Minibinder design against a bacterial restriction endonuclease subunit S

The target was subunit S of a bacterial restriction endonuclease, or possibly one domain of it. The site combined an exposed strand near the N-terminus with a neighbouring helix rich in aromatic residues.

Target sequence: MKFELKEVKLQEIANVIDSLHQTPNYSSEGYPMVRVTDIKGGFIKLDNALRVEEKVYKIFTKKYKPQKGDILMTRVGSYGNVALVNTEEDFCLGQNTVVINPKKVDSDFLFYYLQTPIIKKSN

Starting minibinder, 77 residues: DIRLYLFPDDEEDFNSFFREIFAYAKKLLEEAKRNGYKSLDDVLEIVRAPKKRNKEFRKVNEAMFEIIEIALRQLAQ

Here is the predicted structure of the unmutated complex.
Amino acid sequence: MKFELKEVKLQEIANVIDSLHQTPNYSSEGYPMVRVTDIKGGFIKLDNALRVEEKVYKIFTKKYKPQKGDILMTRVGSYGNVALVNTEEDFCLGQNTVVINPKKVDSDFLFYYLQTPIIKKSN
Amino acid sequence: DIRLYLFPDDEEDFNSFFREIFAYAKKLLEEAKRNGYKSLDDVLEIVRAPKKRNKEFRKVNEAMFEIIEIALRQLAQ
Repeated sequence: MKFELKEVKLQEIANVIDSLHQTPNYSSEGYPMVRVTDIKGGFIKLDNALRVEEKVYKIFTKKYKPQKGDILMTRVGSYGNVALVNTEEDFCLGQNTVVINPKKVDSDFLFYYLQTPIIKKSN
Repeated sequence: DIRLYLFPDDEEDFNSFFREIFAYAKKLLEEAKRNGYKSLDDVLEIVRAPKKRNKEFRKVNEAMFEIIEIALRQLAQ
């Protein structure tokens, strides 16, 4: 069995969905909103994320609701910060973040591959 | 857009290969954790231990090892 190296664009092997470009009002209770500062590698941690009311949550998840197996990525400053969604907990994404929903490629593989120095990145 | 350098001639076969190697690597890490972490480097050496090599595939195997190493370092935290 032979494996060949192949250059592909991310959107060919995953659905890539940008977050809404707006800043909501935060609340003391409600659904976590994952922001750039919450995406630090490893599994996503929701305990200390800022929260939004359900009304805001529904607006921010109308296009796509992040799900287990998805990869979250930052789009500002240093790109390449990622986190793996390894939870069934509901949350939404704040601005300057992206969710990567793998199509056929293994989620764990893609998650760790995006963190290697062998990838090429362009904006 | 991000460009990726991947190993897919057959995505199903590749996913199966990755999952097998990754499961084995995770098993070794869990054993090391239970034994108080003799050394993460020892686990990585076991994962990296050569199997029968195909020269056409050497570059692919090195990249896969790098991915597994990053994974093990994160899971060990």

The binder's first strand paired with the target's backbone from K6 to L10 and with K120 and S122. Its first and third helices lay against target F3 and the stretch from K104 to T116. All structures and outcomes here came from computer models, and none was tested experimentally.

1. The first replacement was A63->V, in the binder's third helix, where alanine only grazed target I118. The mutant was predicted to gain affinity for the target and became the best design so far. Valine lightly touched target L5 as well as I118, and binder F7 gained a backbone hydrogen bond with target K6. The larger side chain may have filled spare room, though such faint contacts explained little.

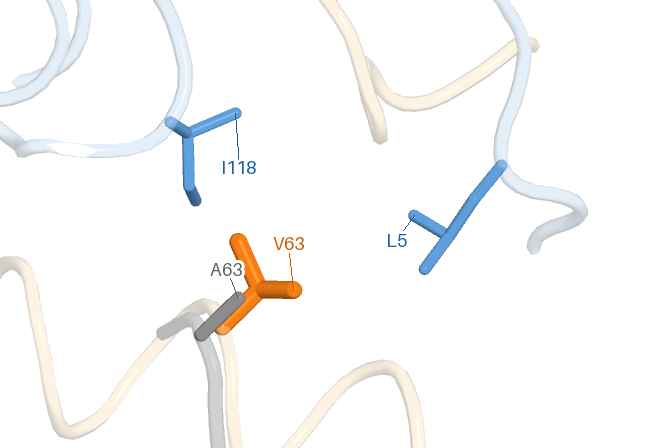
A63->V near target L5 and I118, with the old side chain gray, the new one orange and the target's residues blue. Only one of the repeated predictions is pictured each time, with dashes for its possible hydrogen bonds; only those that persist from model to model count as bonds in the text.

2. In R3->Y + A71->Y, the strand arginine had formed a salt bridge with target E7, close to the like charge of K9, and the third-helix alanine had rested on target Y112. The computed result was far worse than the best design so far. Y3 lay against target E7, K9 and K120, and Y71 still met Y112. Either the lost salt bridge or crowding at position 71 could have been responsible.

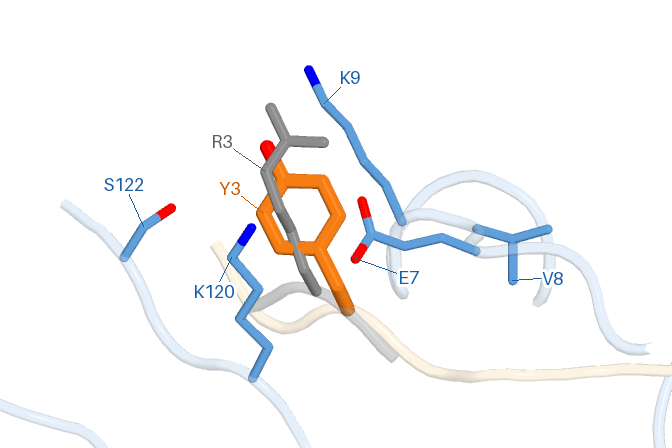
R3->Y with target E7, V8, K9, K120 and S122.

3. Q74->Y changed a third-helix glutamine that leaned on target Y112 and hydrogen-bonded to Q115. Introduced into this binder, it was a large predicted setback for binding. Tyrosine kept the Y112 contact but hydrogen-bonded to target D108 instead. The rigid ring may have fitted poorly where a slim, flexible amide had sat.

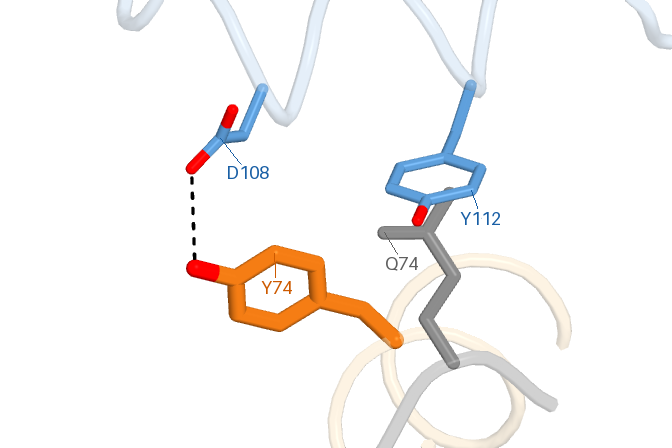
Q74->Y with target D108 and Y112, the old binder laid onto the new pose.

4. P8->K + I67->V altered a loop proline touching target F109 and a third-helix isoleucine nestled against target F109, Y112 and Y113. Against the best design so far, the pair was predicted to make a better binder, and both replacements were carried forward. V67 kept the aromatic contacts, while K8 lay along target K6 and formed a backbone hydrogen bond with E4. Lysine has the backbone NH that proline lacks, which may have extended the strand pairing, but neither replacement was tried alone.

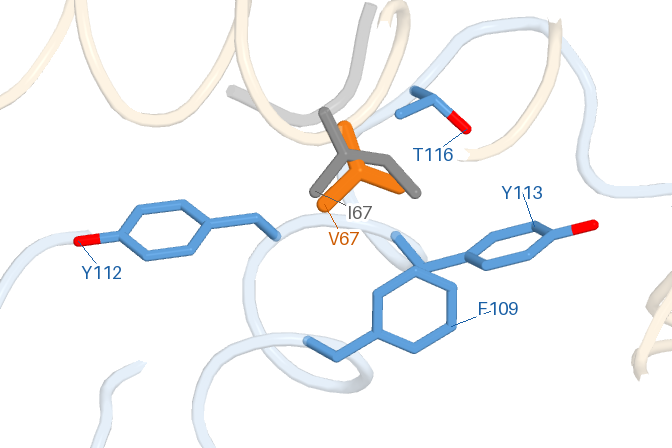
I67->V with target F109, Y112, Y113 and T116.

5. In E11->A + K59->D, the first-helix glutamate had made a salt bridge with target K104, and the loop lysine had brushed target L5. This mutant was expected to keep about the same affinity and was not adopted. A11 had no lasting target contact, and D59 remained marginal. The salt bridge seemed dispensable, as exposed ion pairs often are.

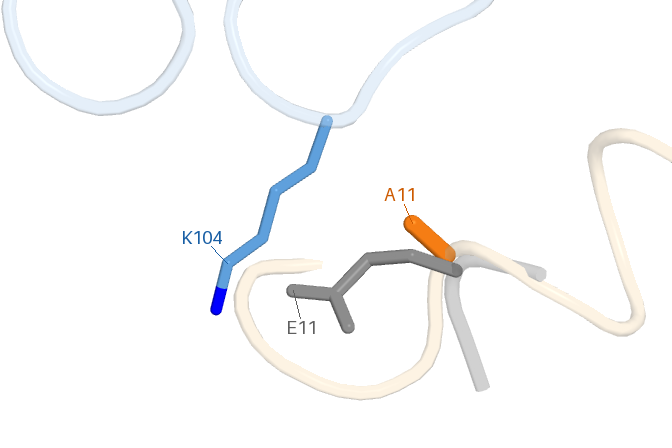
E11->A with target K104.

6. F17->A + Q74->Y combined changes at a first-helix phenylalanine resting on target F3 and at the glutamine beside target Y112 and Q115. In the model, it fared far worse than the best design so far. A17 still touched target F3, while Y74 met only Y112. Since Q74->Y had already done badly alone, the cost of removing the phenylalanine ring could not be judged.

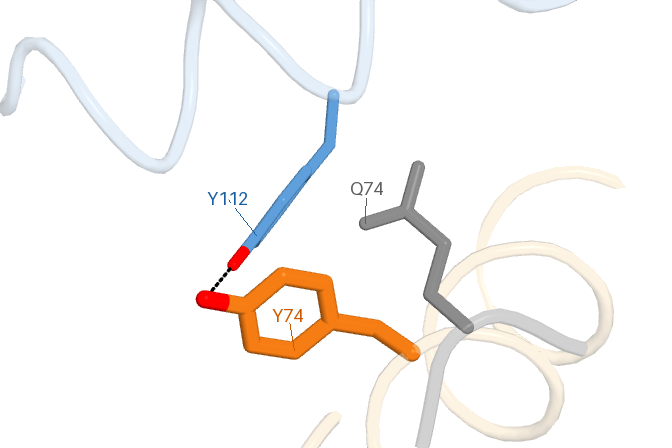
Q74->Y with target Y112, the old binder laid onto the new pose.

7. In Y5->L + Q74->Y, the strand tyrosine had contacted target E7 and hydrogen-bonded to K120 and, through its backbone, to Y113. The glutamine had touched target Y112 and Q115. The combination was a major setback for predicted binding. L5 of the binder kept the E7 and Y113 interactions but lost K120, and Y74 lay against target F111 and Y112. The tyrosine at 74 was again the likely cause.

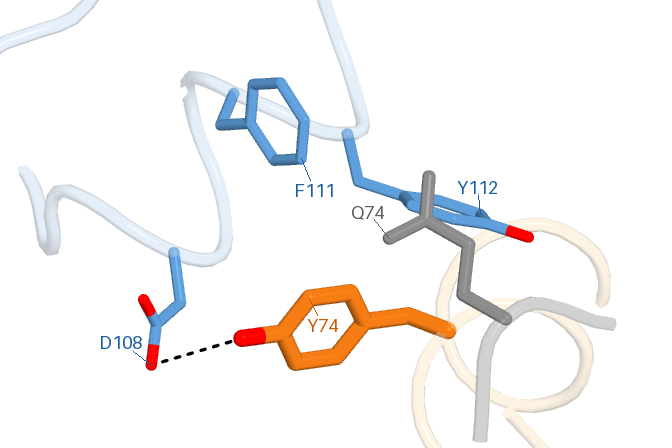
Q74->Y with target D108, F111 and Y112, the old binder laid onto the new pose.

8. N61->P changed a loop asparagine that had no stable contact with the target. It was predicted to leave the design a better binder and was retained in the best design so far. Proline settled against target F3 as binder V60 lost that contact, and binder K8 gained a salt bridge with target E4. The nonpolar ring plausibly suited the phenylalanine and may also have stiffened the loop.

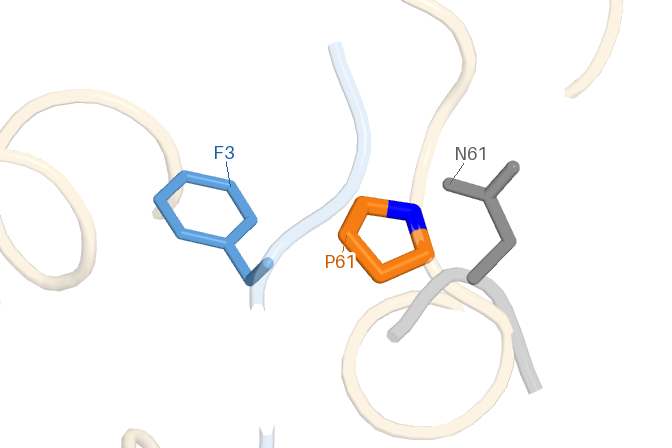
N61->P with target F3.

9. L6->V shortened a strand leucine that paired with the backbone of target K6 and reached V8, F109 and Y113. The mutant was predicted to lose affinity and was dropped. Valine kept the pairing and touched target V8 and I13, but no longer reached the aromatic rings. Although valine suits strands, it was probably too short for this hydrophobic pocket.

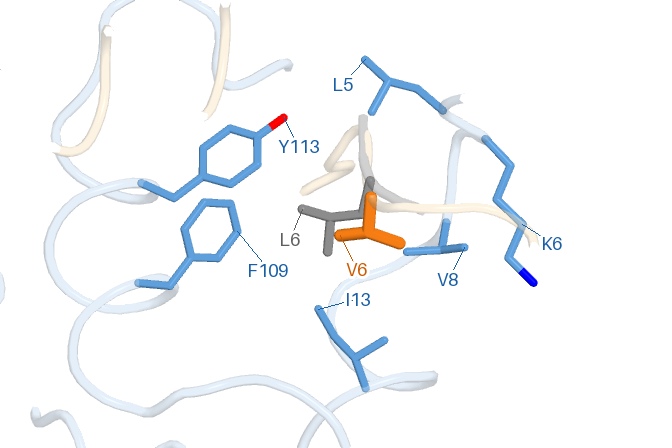
L6->V with target L5, K6, V8, I13, F109 and Y113.

10. N15->S + I21->R both lay in the first helix. The asparagine had hydrogen-bonded to the backbone of target K104 and D106 and touched V105, while the isoleucine had no regular target contact. The modelled outcome was far worse than the best design so far. Serine kept the bond to D106 but not to K104, and R21 stayed off the target. The lost bond or a charge disturbing the binder's own packing could have explained it.

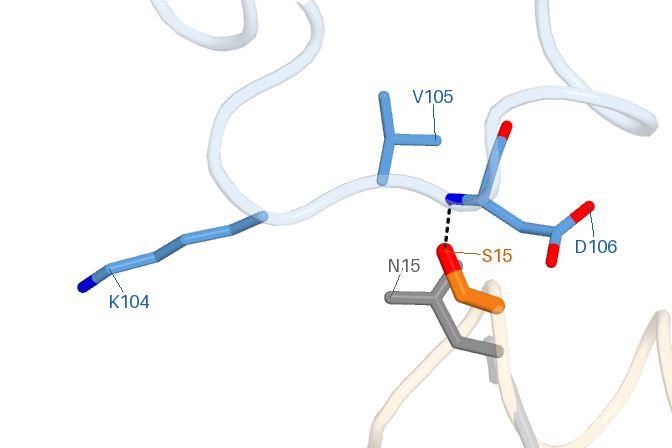
N15->S with target K104, V105 and D106.

11. In F18->R + E66->D, the first-helix phenylalanine had covered target D106, D108 and F109, and the third-helix glutamate had skimmed target I118. Together they dealt predicted binding a large setback. R18 touched only F109 and formed no salt bridge with the aspartates, D66 met target T116, and binder N15 lost its bond to target K104. Losing the aromatic packing was a plausible cause, though it was not isolated.

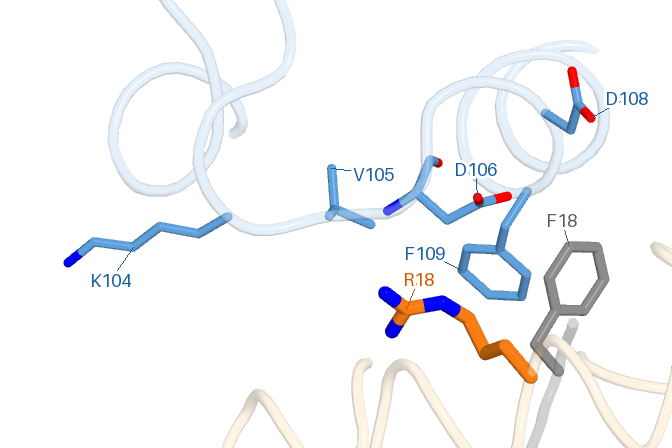
F18->R with target K104, V105, D106, D108 and F109.

12. N15->S was then made alone, at the asparagine bonded to the backbone of target K104 and D106. Against the best design so far, it was predicted to give a much poorer binder. Serine held on to target D106 but lost K104 and V105. This replacement was enough for a large loss without I21->R, probably because a short hydroxyl could not span the loop as the amide did.

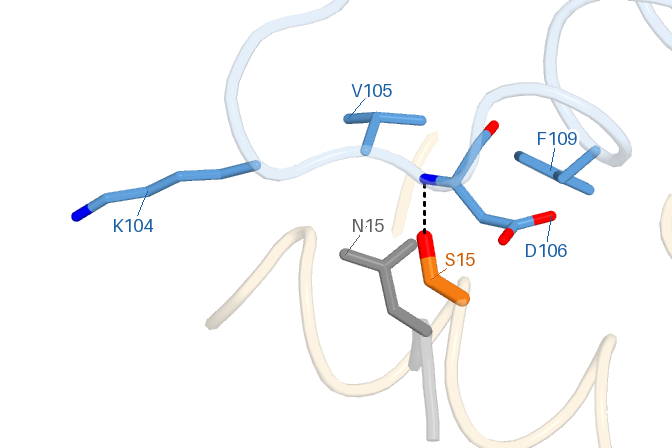
N15->S with target K104, V105, D106 and F109.

13. K59->E + A71->S changed the loop lysine, now just brushing target M1, and the alanine on target Y112. The mutant was expected to retain roughly the same affinity and was not kept. E59 gained a backbone hydrogen bond with target M1 and a salt bridge with K2, while S71 still met Y112. Bonds to a presumably mobile chain end may have been worth little, and serine was apparently small enough to fit.

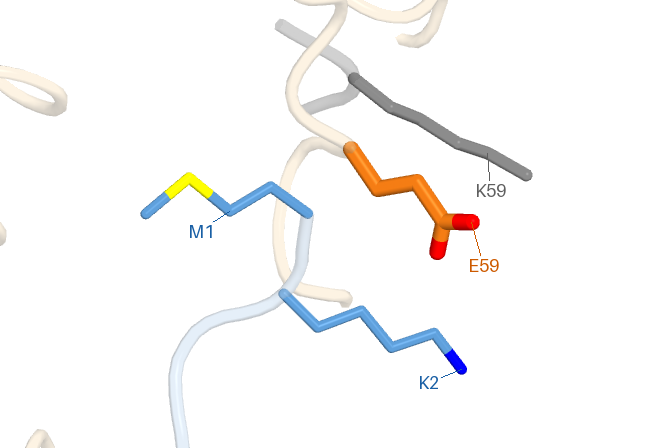
K59->E with target M1 and K2.

14. In E11->R + A71->I, the glutamate had been in faint contact with target K104, and the alanine had sat against target Y112. The prediction was far worse than for the best design so far. No reliable bound arrangement emerged, so the new contacts were unknown. Repulsion from K104 or crowding against Y112 remained conjecture.

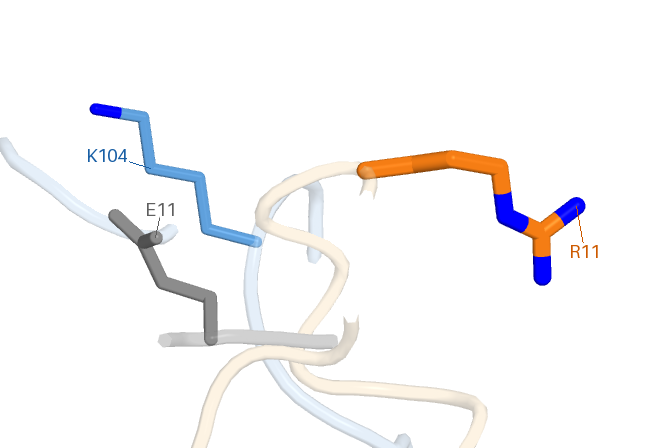
E11->R with target K104, the mutant laid onto the earlier design's pose.

15. Q74->Y was tried alone in the updated binder, where the glutamine still touched target Y112 and hydrogen-bonded to Q115. It was a severe setback for computed binding. Tyrosine hydrogen-bonded to target Q115 and the G42 backbone, and lay against F111 and Y112. These contacts did not explain the loss, and the surviving Q115 bond suggested that the trouble lay in the ring's size or shape.

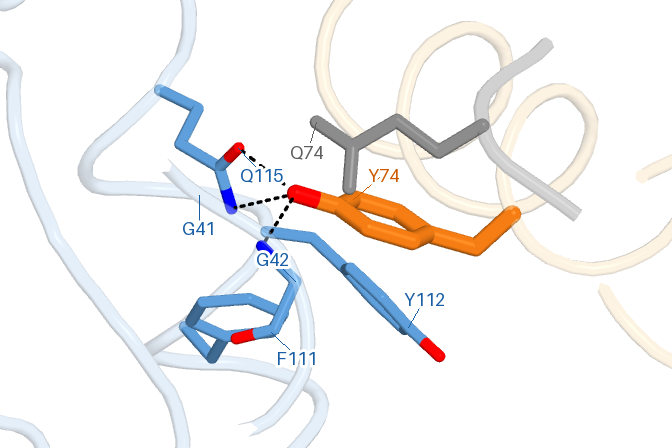
Q74->Y with target G41, G42, F111, Y112 and Q115.

16. Y5->L + N15->D replaced the tyrosine lying along target L5, K6 and E7 and the asparagine bonded to target K104 and D106. The pair was predicted to leave a far weaker binder than the best design so far. The leucine kept target E7 and the backbone bond to Y113, while D15 lost the K104 bond. Aspartate lacks the amide's hydrogen-bond donor and brought a negative charge near target D106, making it a likely culprit.

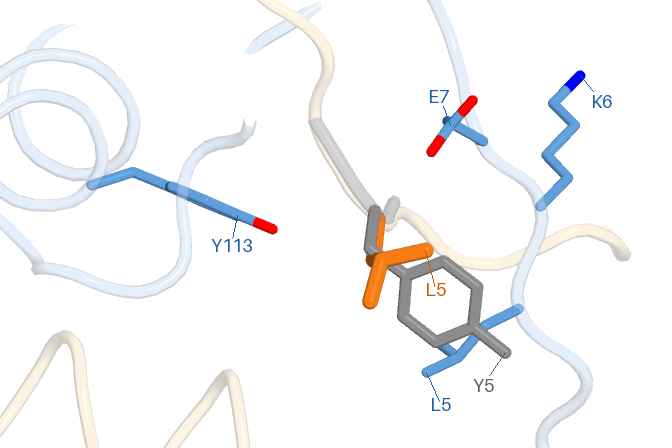
Y5->L with target L5, K6, E7 and Y113.

17. Y5->L was next made alone, at the strand position touching target L5, K6 and E7. The mutant was predicted to keep about the same affinity and was not carried forward. Leucine still met target L5 and E7 and kept the backbone bond to Y113. The ring thus seemed optional, which pointed to Q74->Y and N15->D as the sources of the losses in mutants 7 and 16.

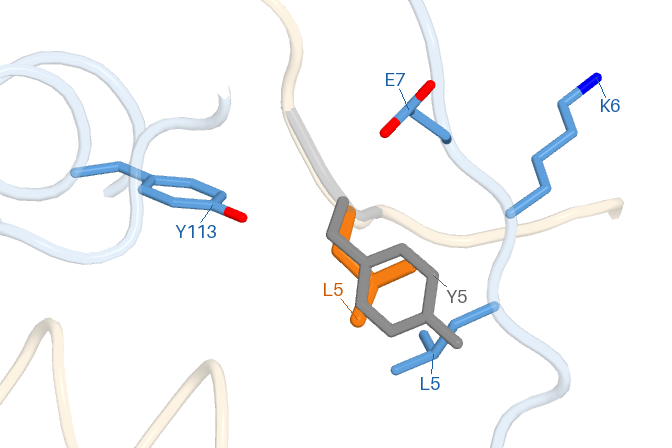
Y5->L with target L5, K6, E7 and Y113.

18. I2->M changed a strand isoleucine that paired with the backbone of target L10 and packed among L10, M73, L114 and I119. The computed result was about level with the best design so far, which stayed in place. Methionine kept the pairing and the L10 and M73 contacts but lost the others. Another hydrophobic side chain of similar size apparently sufficed.

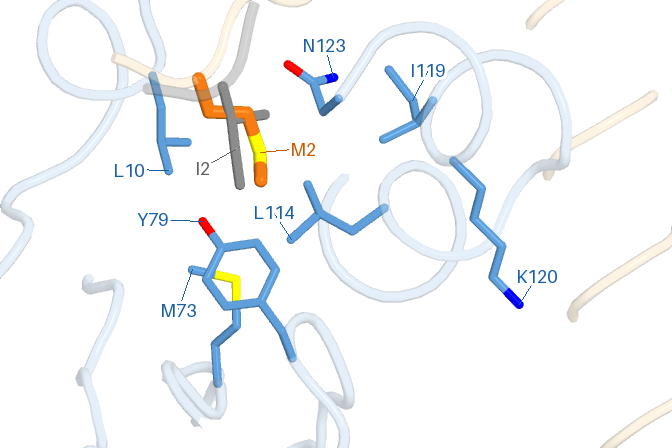
I2->M with target L10, M73, Y79, L114, I119, K120 and N123.

19. In D13->K + N15->R, both in the first helix, the aspartate had touched target F3 and the asparagine had bonded to the backbone of target K104 and D106. The pair was a predicted setback for binding and was discarded. K13 only grazed target M1 and F3, and R15 touched D106 without the backbone bonds. Their loss fitted the other results at position 15, although D13->K may have contributed.

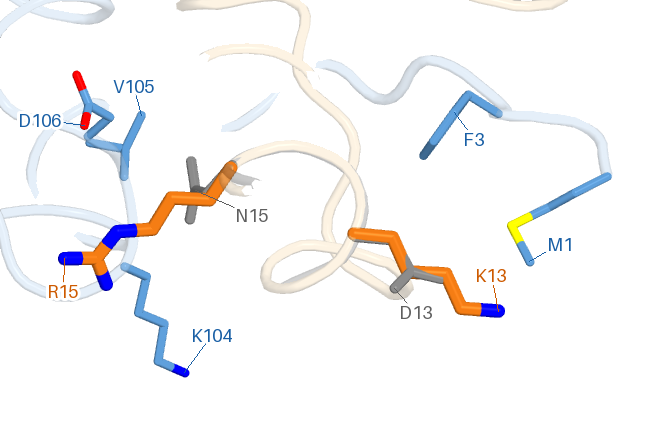
D13->K + N15->R with target M1, F3, K104, V105 and D106.

The best design overall was mutant 8, carrying P8->K + N61->P + A63->V + I67->V. It was predicted to bind far better than the starting design, with a confidently modelled interface.

Final sequence: DIRLYLFKDDEEDFNSFFREIFAYAKKLLEEAKRNGYKSLDDVLEIVRAPKKRNKEFRKVPEVMFEVIEIALRQLAQ

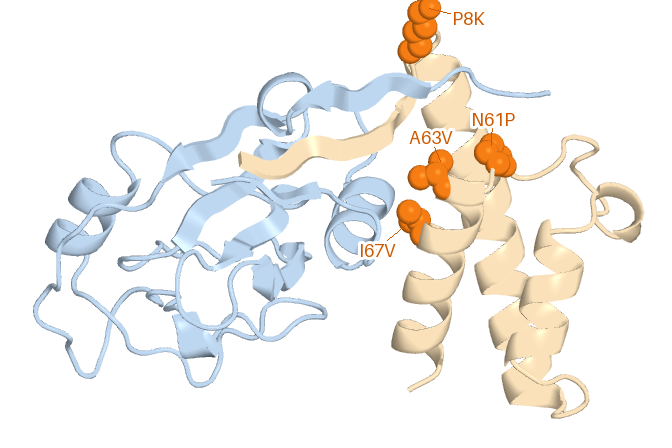
The final complex, with the target pale blue, the binder pale orange and the side chains that differ from the start as orange spheres.

The predictions favored a binder strand paired along the target's edge, with hydrophobic side chains at binder positions 2, 4 and 6. Position 6 needed leucine's reach to target F109 and Y113, whereas position 2 tolerated methionine and position 5 leucine. On the helices, the models favored asparagine at 15 to grip the backbone of target K104 and D106, and glutamine at 74 beside target Y112 and Q115. Compact nonpolar residues were preferred at 61 and 63, with proline on target F3 and valine near Y113. Lysine at 8 and valine at 67 were favored as a pair.

The clearest things to avoid, by these predictions, were tyrosine at 74, serine and probably aspartate at 15, and valine at 6. Evidence from combined replacements, which was less certain, argued for keeping binder R3 opposite target E7, binder F18 on target F109, and a small residue at 71. New charge pairs at the target's N-terminus brought no evident predicted gain from position 59.